# Shaping a nanobody against cytochrome c553

A glutamate projects from a helix of cytochrome c553, the Pseudomonadota protein targeted here, and meets both a tyrosine and an arginine of the starting nanobody. All structures and effects on binding below are computational judgments from a model's view of the interface, not measurements.

Target sequence: MRVLAAAVLSLLLASAAAQAQDQAMAERLKPCAACHGEGGHSRDEVYYPSIAGKPQGYLQQQLRNFREGRRHNTVMAELLAPLSDDYLRAIAAYYAQQPPTLAAREPVADAALLARGAKLVREGDAARQLPACSRCHGGQLAGVQPAIPSLAGLGRDYLSAQLGAWRSGVRQALAPDCMAQIARKLDEAEINALSAYIAALPVNAQTRPAEHPDGKLPLDCGSVP

Starting nanobody: QVKLQESGGGLVQPGESLTLSCAVSVRLTRHDNVGWYRQAPGKQREMVASILPASFERYLDSVKGRFTVSRDNTKNTVKLQMNSLKPEDTAIYYCNAIIQKPYGNDQYWGQGTQVTVSS

The two are predicted to dock like this:
């Protein structure tokens, strides 16, 4: 009786301490939430992406890319400039533990465009050595731990802008830059098809990144450990 | 062509107050970031106060409690209320706006206005 009561009390105290730590971190991250929303659930995804529930390795790499100039945004770079690598890791860990941002967008009324996007996602184009998006980003495009982001739940304009930024070289990642290689093989019509299809993919409360890739990745990626 | 025009700088005694104003030539939205930077002779330009989306205000530690930034989107103006001024607040003060776009942003600066606090 007394041994069981002591064990239950210890578990209750550990749970309360963990909740207090999360609340303290949420307070420290108020500057981030000003744009990205509480818990990383953006209210303005045209301008500021949701970051909740993405793999920690991906988030940590993006914070470093902004701070170090591989990914450009004046506000992000300024906010991150004084922060240590350890603090960036803590930020990434916090947001990675948040539940995903729910999404249920209506697809565009262009069945041929959606079919072209779906085909690129599932099959890629072997003749151009363009792998299926699902081979890296998971079968549901929900991402893959530790560092491959979800695509489901992202807005169409954001997706088009990021693919275009990689294709042009405005956005870069650690070498070898897999997404630059992918984006440079895509034309504008294909970026449009991919963005239209992916933006309509739902995110529900059970959506999570896969724990492991489903086989060997088709490219060597400097951002994936 | 976004233009920012500062006004309200001048020479004051320690402990006095000034209000800086910045007229912005385009309609500001709730997505746009606005604020004030300063540069003293021989020093790097530093953020003094800024307003992020959701009305989140940031302040340089040395001015917190003394300076207040505000914006009026209907008049397209940004203001800096500077109270309890000190000689170390002497600098050129610049209005700053970051105009948000769906996939990036553009940053704009005013010409600066001199604030001098006599020693």
């Amino acid at each position: 009786m007394r041994v069981l009561a002591a064990a239950v009390l210890s578990l209750l105290l550990a749970s309360a301490a963990a909740q207090a730590q999360d609340q303290a971190m949420a307070e420290r991250l108020k500057p981030c939430a000003a744009c990205h929303g509480e818990g990383g659930h953006s209210r303005d995804e045209v301008y500021y992406p949701s970051i909740a529930g993405k793999p920690q390795g991906y988030l940590q790499q993006q914070l470093r890319n902004f701070r170090e100039g591989r990914r450009h945004n004046t506000v992000m770079a300024e906010l991150l400039a004084p922060l240590s690598d350890d603090y960036l890791r803590a930020i990434a860990a916090y947001y990675a533990q948040q539940p995903p941002t729910l999404a249920a967008r209506e697809p565009v009324a262009d069945a041929a465009l959606l079919a072209r996007g779906a085909k690129l996602v599932r099959e890629g184009d072997a003749a151009r050595q363009l792998p299926a998006c699902s081979r890296c980003h998971g079968g549901q495009l929900a991402g893959v731990q530790p560092a491959i982001p979800s695509l489901a739940g992202l807005g169409r304009d954001y997706l088009s802008a990021q693919l275009g930024a990689w294709r042009s070289g405005v956005r870069q990642a650690l070498a070898p830059d897999c997404m630059a290689q992918i984006a440079r093989k895509l034309d504008e019509a294909e970026i449009n098809a991919l963005s239209a299809y992916i933006a309509a993919l739902p995110v529900n409360a059970q959506t999570r990144p896969a724990e492991h890739p489903d086989g060997k990745l088709p490219l060597d990626c400097g951002s994936v450990p | 062509q976004v233009k920012l025009q500062e006004s309200g700088g001048g020479l004051v005694q320690p402990g006095e107050s000034l209000t800086l104003s910045c007229a912005v030539s385009v309609r500001l939205t709730r997505h746009d970031n606005v604020g004030w930077y300063r540069q003293a002779p021989g020093k790097q330009r530093e953020m003094v106060a800024s307003i992020l989306p959701a009305s989140f205000e940031r302040y340089l530690d040395s001015v917190k409690g003394r300076f207040t930034v505000s914006r009026d989107n209907t008049k397209n103006t940004v203001k800096l209320q500077m109270n309890s001024l000190k000689p170390e607040d002497t600098a050129i003060y610049y209005c700053n706006a970051i105009i948000q776009k769906p996939y990036g942003n553009d940053q704009y600066w005013g010409q600066g206005t001199q604030v001098t606090v006599s020693s």

Residues are numbered sequentially along each chain, without an antibody numbering scheme, making that glutamate Glu78. Each step edits the baseline, the best design so far, and is compared with it.

## The target loop around Asp44 and Tyr47

What happens when binder Arg30, in CDR1, changes to Asn? Predicted binding stays about the same, so Arg30 remains. The arginine forms a salt bridge with target Asp44, whereas the shorter, neutral asparagine finds no lasting partner. That bridge apparently adds little, as is common for charge pairs exposed to water.

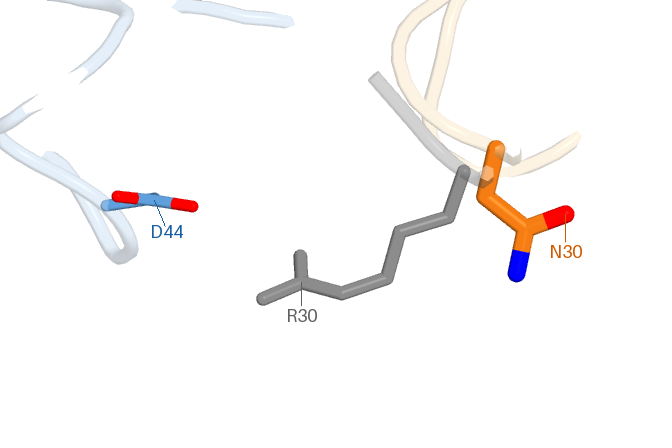
Arg30 to Asn beside target Asp44, with the old side chain gray, the new one orange and the target blue. Only one of the repeated predictions is pictured each time, with dashes for its possible hydrogen bonds; some don't hold up in repeat predictions, and the text doesn't count them.

How does the binder respond to Lys101 to Ile in CDR3? The predicted effect is neutral, and the baseline stands. Either side chain only grazes target Tyr47. Nearby, binder Tyr103 gains packing against target Val46, Asp157 and Tyr158, but these extra contacts bring no evident benefit.

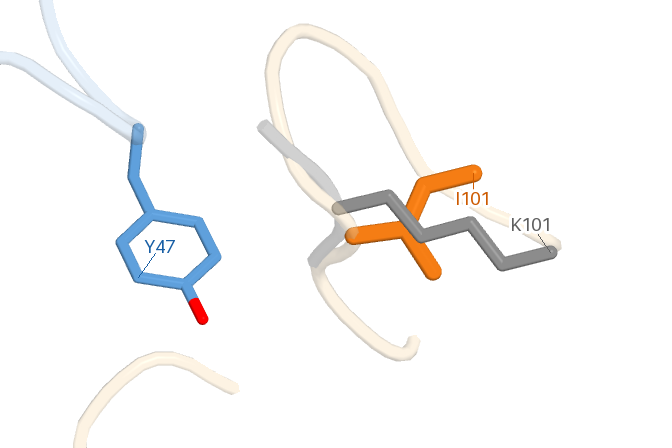
Lys101 to Ile near target Tyr47.

## The helices facing CDR2 and CDR3

What does Phe56 to Ser do in the binder's CDR2? This variant is predicted to bind far more weakly and is dropped. The phenylalanine ring rests against Lys30, Pro31 and Ala34 in a helical part of the target; with serine, the binder cannot be placed reliably. A small polar group probably cannot cover this largely nonpolar surface.

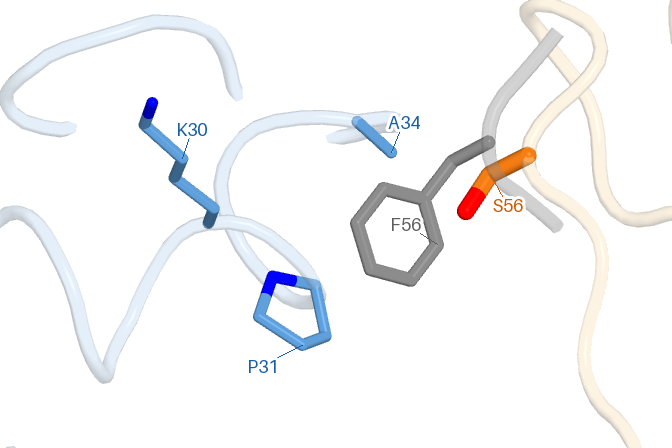
Phe56 to Ser with target Lys30, Pro31 and Ala34.

What follows from Gln107 to Val in the binder's CDR3? Predicted binding hardly moves, so glutamine stays. Valine settles against target Thr74, which glutamine only brushes, but this small nonpolar contact seems insufficient to matter.

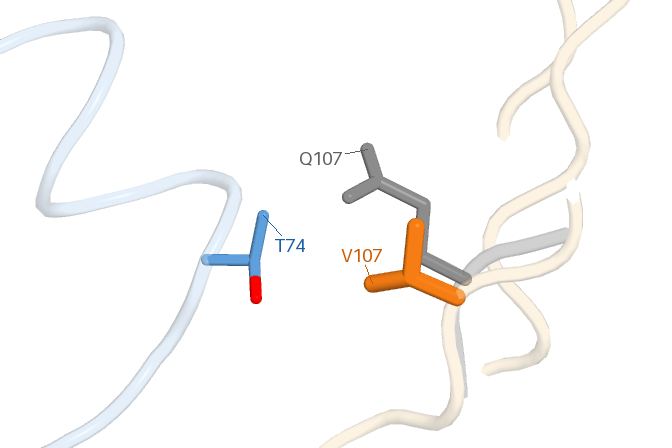
Gln107 to Val next to target Thr74.

How does the binder fare with His31 to Phe in CDR1 and Phe56 to Tyr in CDR2? The predicted effect is strongly negative, and the pair is discarded. In the baseline, His31 lies against target Asp44 and Tyr47 and makes a backbone hydrogen bond to Tyr48. The variant has no dependable pose. Losing histidine's polar ring beside an aspartate could be costly, though this step alone cannot separate the edits.

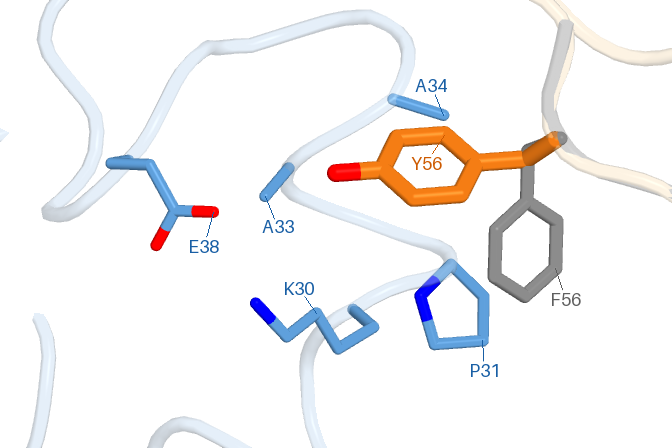
Phe56 to Tyr, with the variant laid onto the earlier design's pose, near target Lys30, Pro31, Ala33, Ala34 and Glu38.

What if binder Phe56 to Tyr comes with Gln107 to Arg? The design is predicted to bind more tightly, and both edits enter the baseline. Tyrosine preserves the packing on target Lys30, Pro31 and Ala34. Arginine lies along target Thr74 and forms a salt bridge with Glu78, while binder Asn105 gains a hydrogen bond to the Thr74 backbone.

The charge pair, which valine could not offer, is a plausible cause, although neither edit is isolated. Since tyrosine is tolerated here, His31 to Phe becomes the likelier source of the previous loss.

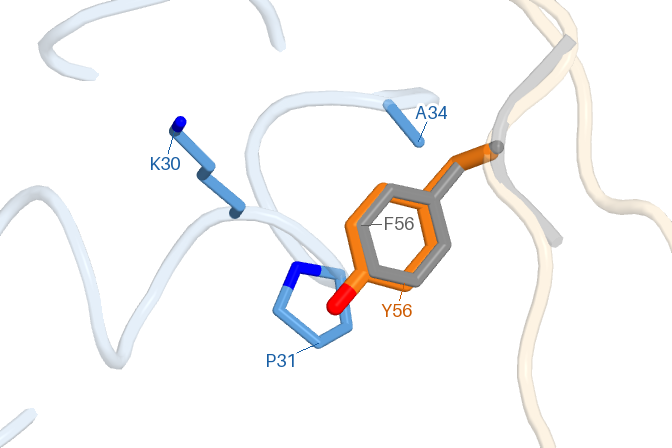
Phe56 to Tyr against target Lys30, Pro31 and Ala34.

What comes of combining Ala54 to Gln and Tyr56 to Asp in CDR2 with Asn105 to His in CDR3? Much weaker binding is predicted, and none of these binder edits is kept. Beforehand, Ala54 skims target Ala34 and Arg43, Tyr56 covers its helical patch, and Asn105 hydrogen-bonds to target Asn73 and Thr74. Afterward, no trustworthy arrangement emerges. Removing the ring at 56 echoes the serine result, but the other edits may share responsibility.

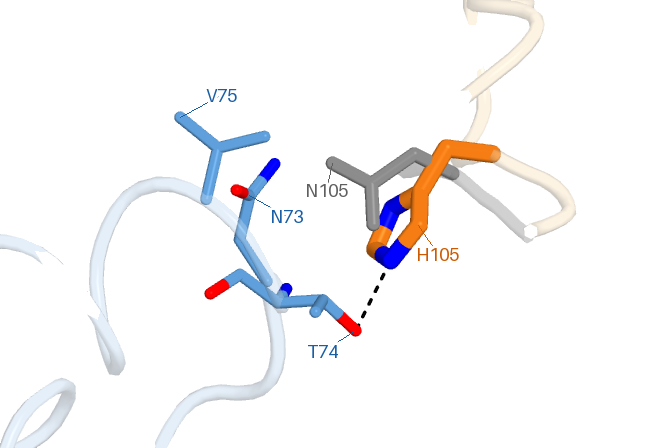
Asn105 to His beside target Asn73, Thr74 and Val75.

## The surfaces around Thr74 and Asp157

What is the effect of binder Asn105 to Asp alone? The predicted effect is positive, and Asp105 joins the baseline. Aspartate retains the hydrogen bonds to target Asn73 and Thr74, packs against both, and bonds to the backbone of Val75 as well as that of Thr74. Binder Ile98 also gains contact with Thr74.

Target Thr74 and Val75 lie at the start of a helix, where backbone NH groups often lack partners. A short, negatively charged acceptor suits such a site, which may explain the gain.

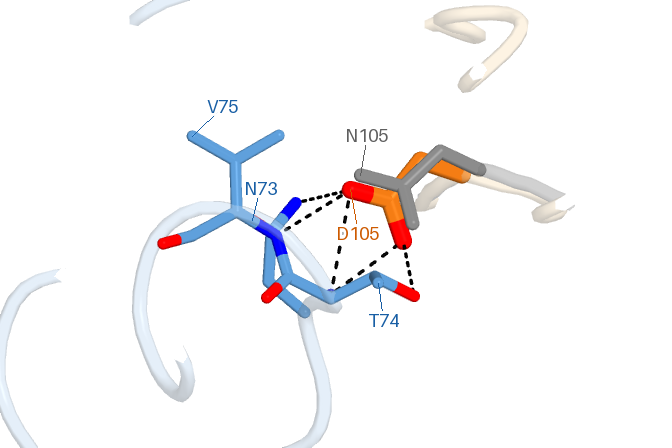
Asn105 to Asp with target Asn73, Thr74 and Val75.

Where do Pro102 to Lys and Tyr103 to Ser, both in CDR3, leave the binder? It is predicted to bind about as well as before, and neither edit is adopted. Lysine keeps proline's contact with target Val46, loses that with Tyr47, and adds a salt bridge to Asp157. Serine scarcely reaches target Ala161, where tyrosine rests. Gains and losses may cancel, or each may be small.

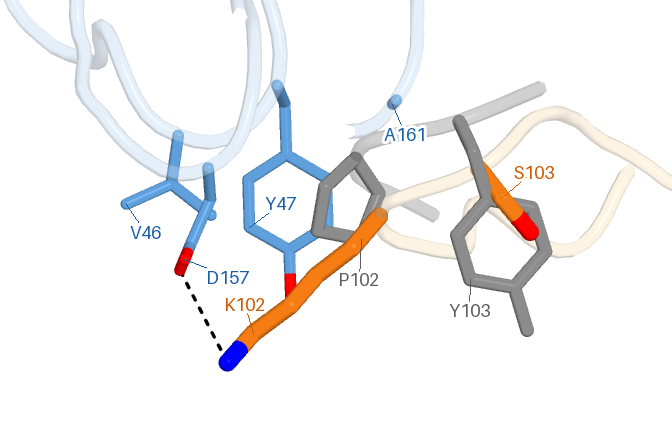
Pro102 to Lys and Tyr103 to Ser near target Val46, Tyr47, Asp157 and Ala161.

## Across the three binding loops

How do Leu52 to Met and Ala54 to Phe in CDR2 combine with Tyr103 to Ser? Tighter binding is predicted, and all three binder edits carry forward. Position 52 trades target Pro31 and Ala34 for Leu79. Phe54 lies against target Arg43 and Tyr48, where alanine offers little, and Ser103 again only grazes Ala161. Elsewhere, binder His31 gains a hydrogen bond to target Tyr48, and the backbone of binder Asp105 gains one to target His72.

Broader nonpolar coverage by CDR2 is a reasonable explanation, but the credit belongs to the set.

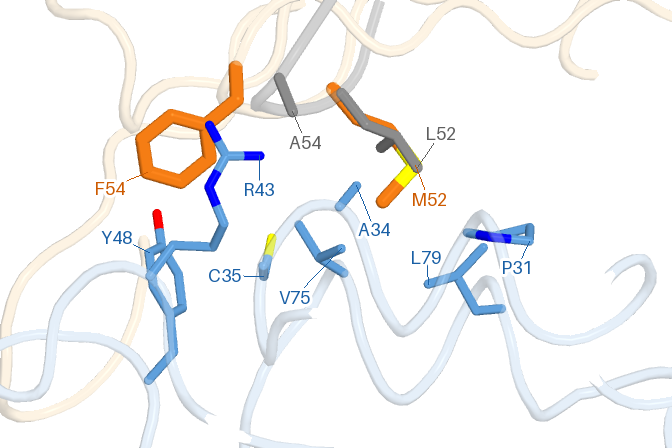
Leu52 to Met and Ala54 to Phe among target Pro31, Ala34, Cys35, Arg43, Tyr48, Val75 and Leu79.

What happens with binder Asn33 to Thr in CDR1 alongside Pro102 to Lys? The pair has a positive predicted effect and becomes part of the baseline. Threonine largely gives up asparagine's contact with target Val75. Lysine preserves the packing on target Val46 and again pairs with Asp157. That bridge may help, but it also appeared in a neutral step, so Thr33 or the altered surroundings could matter.

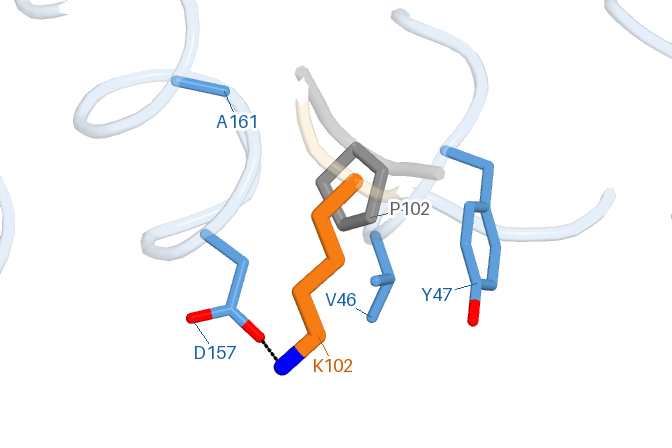
Pro102 to Lys near target Val46, Tyr47, Asp157 and Ala161.

What about one binder edit in each loop: His31 to Tyr, Pro53 to Trp and Asp105 to Thr? The variant is predicted to bind far more weakly, leaving the baseline intact. His31 hydrogen-bonds to target Asp44 and Tyr48, Pro53 fits against Cys35 and Tyr48, and Asp105 engages His72 through Val75. Larger rings may crowd the site, and threonine lacks aspartate's charge, but without a reliable pose the cause remains open.

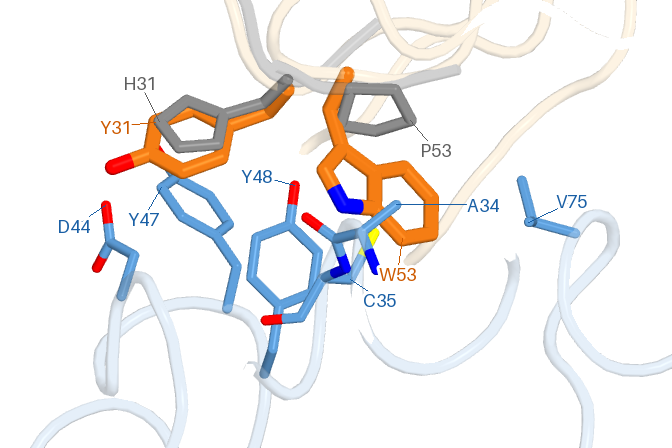
Pro53 to Trp and His31 to Tyr, with the variant laid onto the earlier design's pose, near target Ala34, Cys35, Asp44, Tyr47, Tyr48 and Val75.

How does the binder take Phe54 to Asn together with Asp105 to Gln? The predicted effect is negative, so both are set aside. Asn54 replaces ring packing on target Cys35, Arg43 and Tyr48 with a hydrogen bond to the Ala34 backbone. Gln105 still bonds to the backbone of target Thr74 and Val75 but loses His72 and Asn73. Binder His31 also stops packing against target Asp44. Either edit could account for the decline.

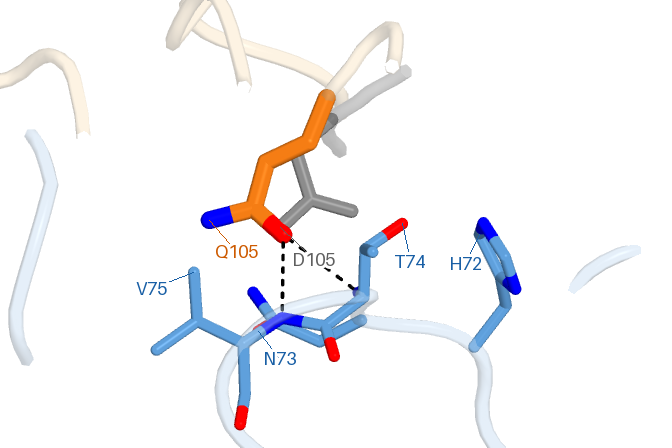
Asp105 to Gln beside target His72, Asn73, Thr74 and Val75.

What results from Lys102 to Pro and Asp105 to Lys in the binder's CDR3? Predicted binding is much weaker, and the baseline holds. The edits remove the partner of target Asp157 and reverse the charge facing target Thr74 and Val75, and the binder's placement becomes uncertain. Because earlier baselines accommodate Pro102, suspicion falls mainly on Lys105, whose side chain cannot accept hydrogen bonds from the helix.

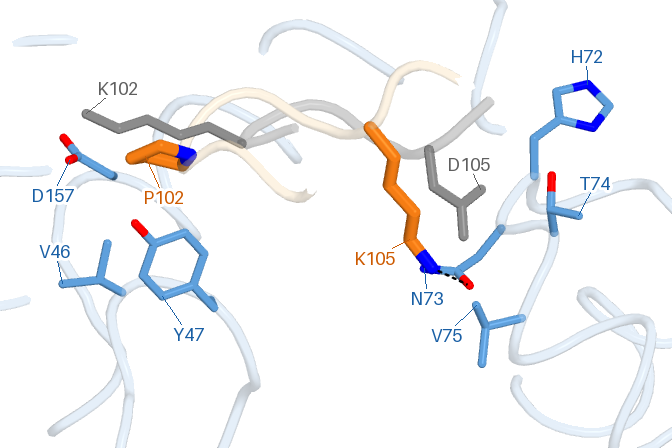
Asp105 to Lys and Lys102 to Pro with target Val46, Tyr47, His72, Asn73, Thr74, Val75 and Asp157.

## The whole interface

The best design overall carries Asn33 to Thr, Leu52 to Met, Ala54 to Phe, Phe56 to Tyr, Pro102 to Lys, Tyr103 to Ser, Asn105 to Asp and Gln107 to Arg. It is predicted to bind far more tightly than the start, with a confidently modelled interface.

Final nanobody: QVKLQESGGGLVQPGESLTLSCAVSVRLTRHDTVGWYRQAPGKQREMVASIMPFSYERYLDSVKGRFTVSRDNTKNTVKLQMNSLKPEDTAIYYCNAIIQKKSGDDRYWGQGTQVTVSS

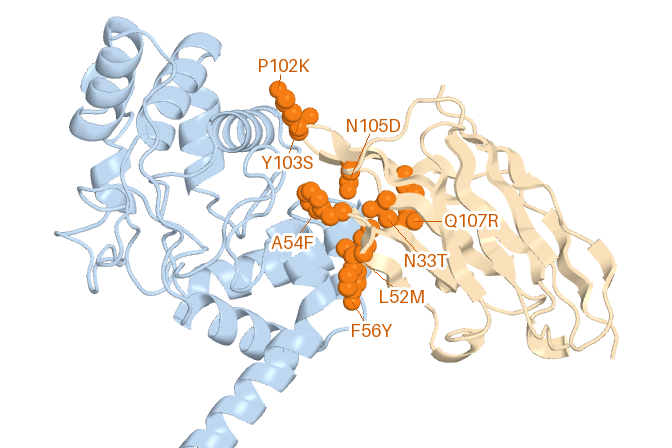
The final complex, with the target pale blue, the binder pale orange and side chains that differ from the start as orange spheres.

The predictions favor a short, acidic side chain at binder position 105, facing target His72 through Val75, and an aromatic ring at 56, covering target Lys30, Pro31 and Ala34. Single edits support both preferences. Combined edits suggest a ring at 54 against target Arg43 and Tyr48, methionine at 52 against Leu79, and positive charges at 107 and 102 opposite Glu78 and Asp157.

The favored design also retains binder His31 and Pro53 around target Tyr48, and framework Tyr37 bonded to target Glu78. Binder Arg58, Ile98 and Gln100 rest on target Leu79, Val75 and Tyr47, respectively.

The predictions argue against small polar residues at binder position 56. Less certainly, since these edits come in groups, they also disfavor larger rings at 31 and 53, polar replacements at 54, and exchanging Asp105 for a neutral or positive side chain.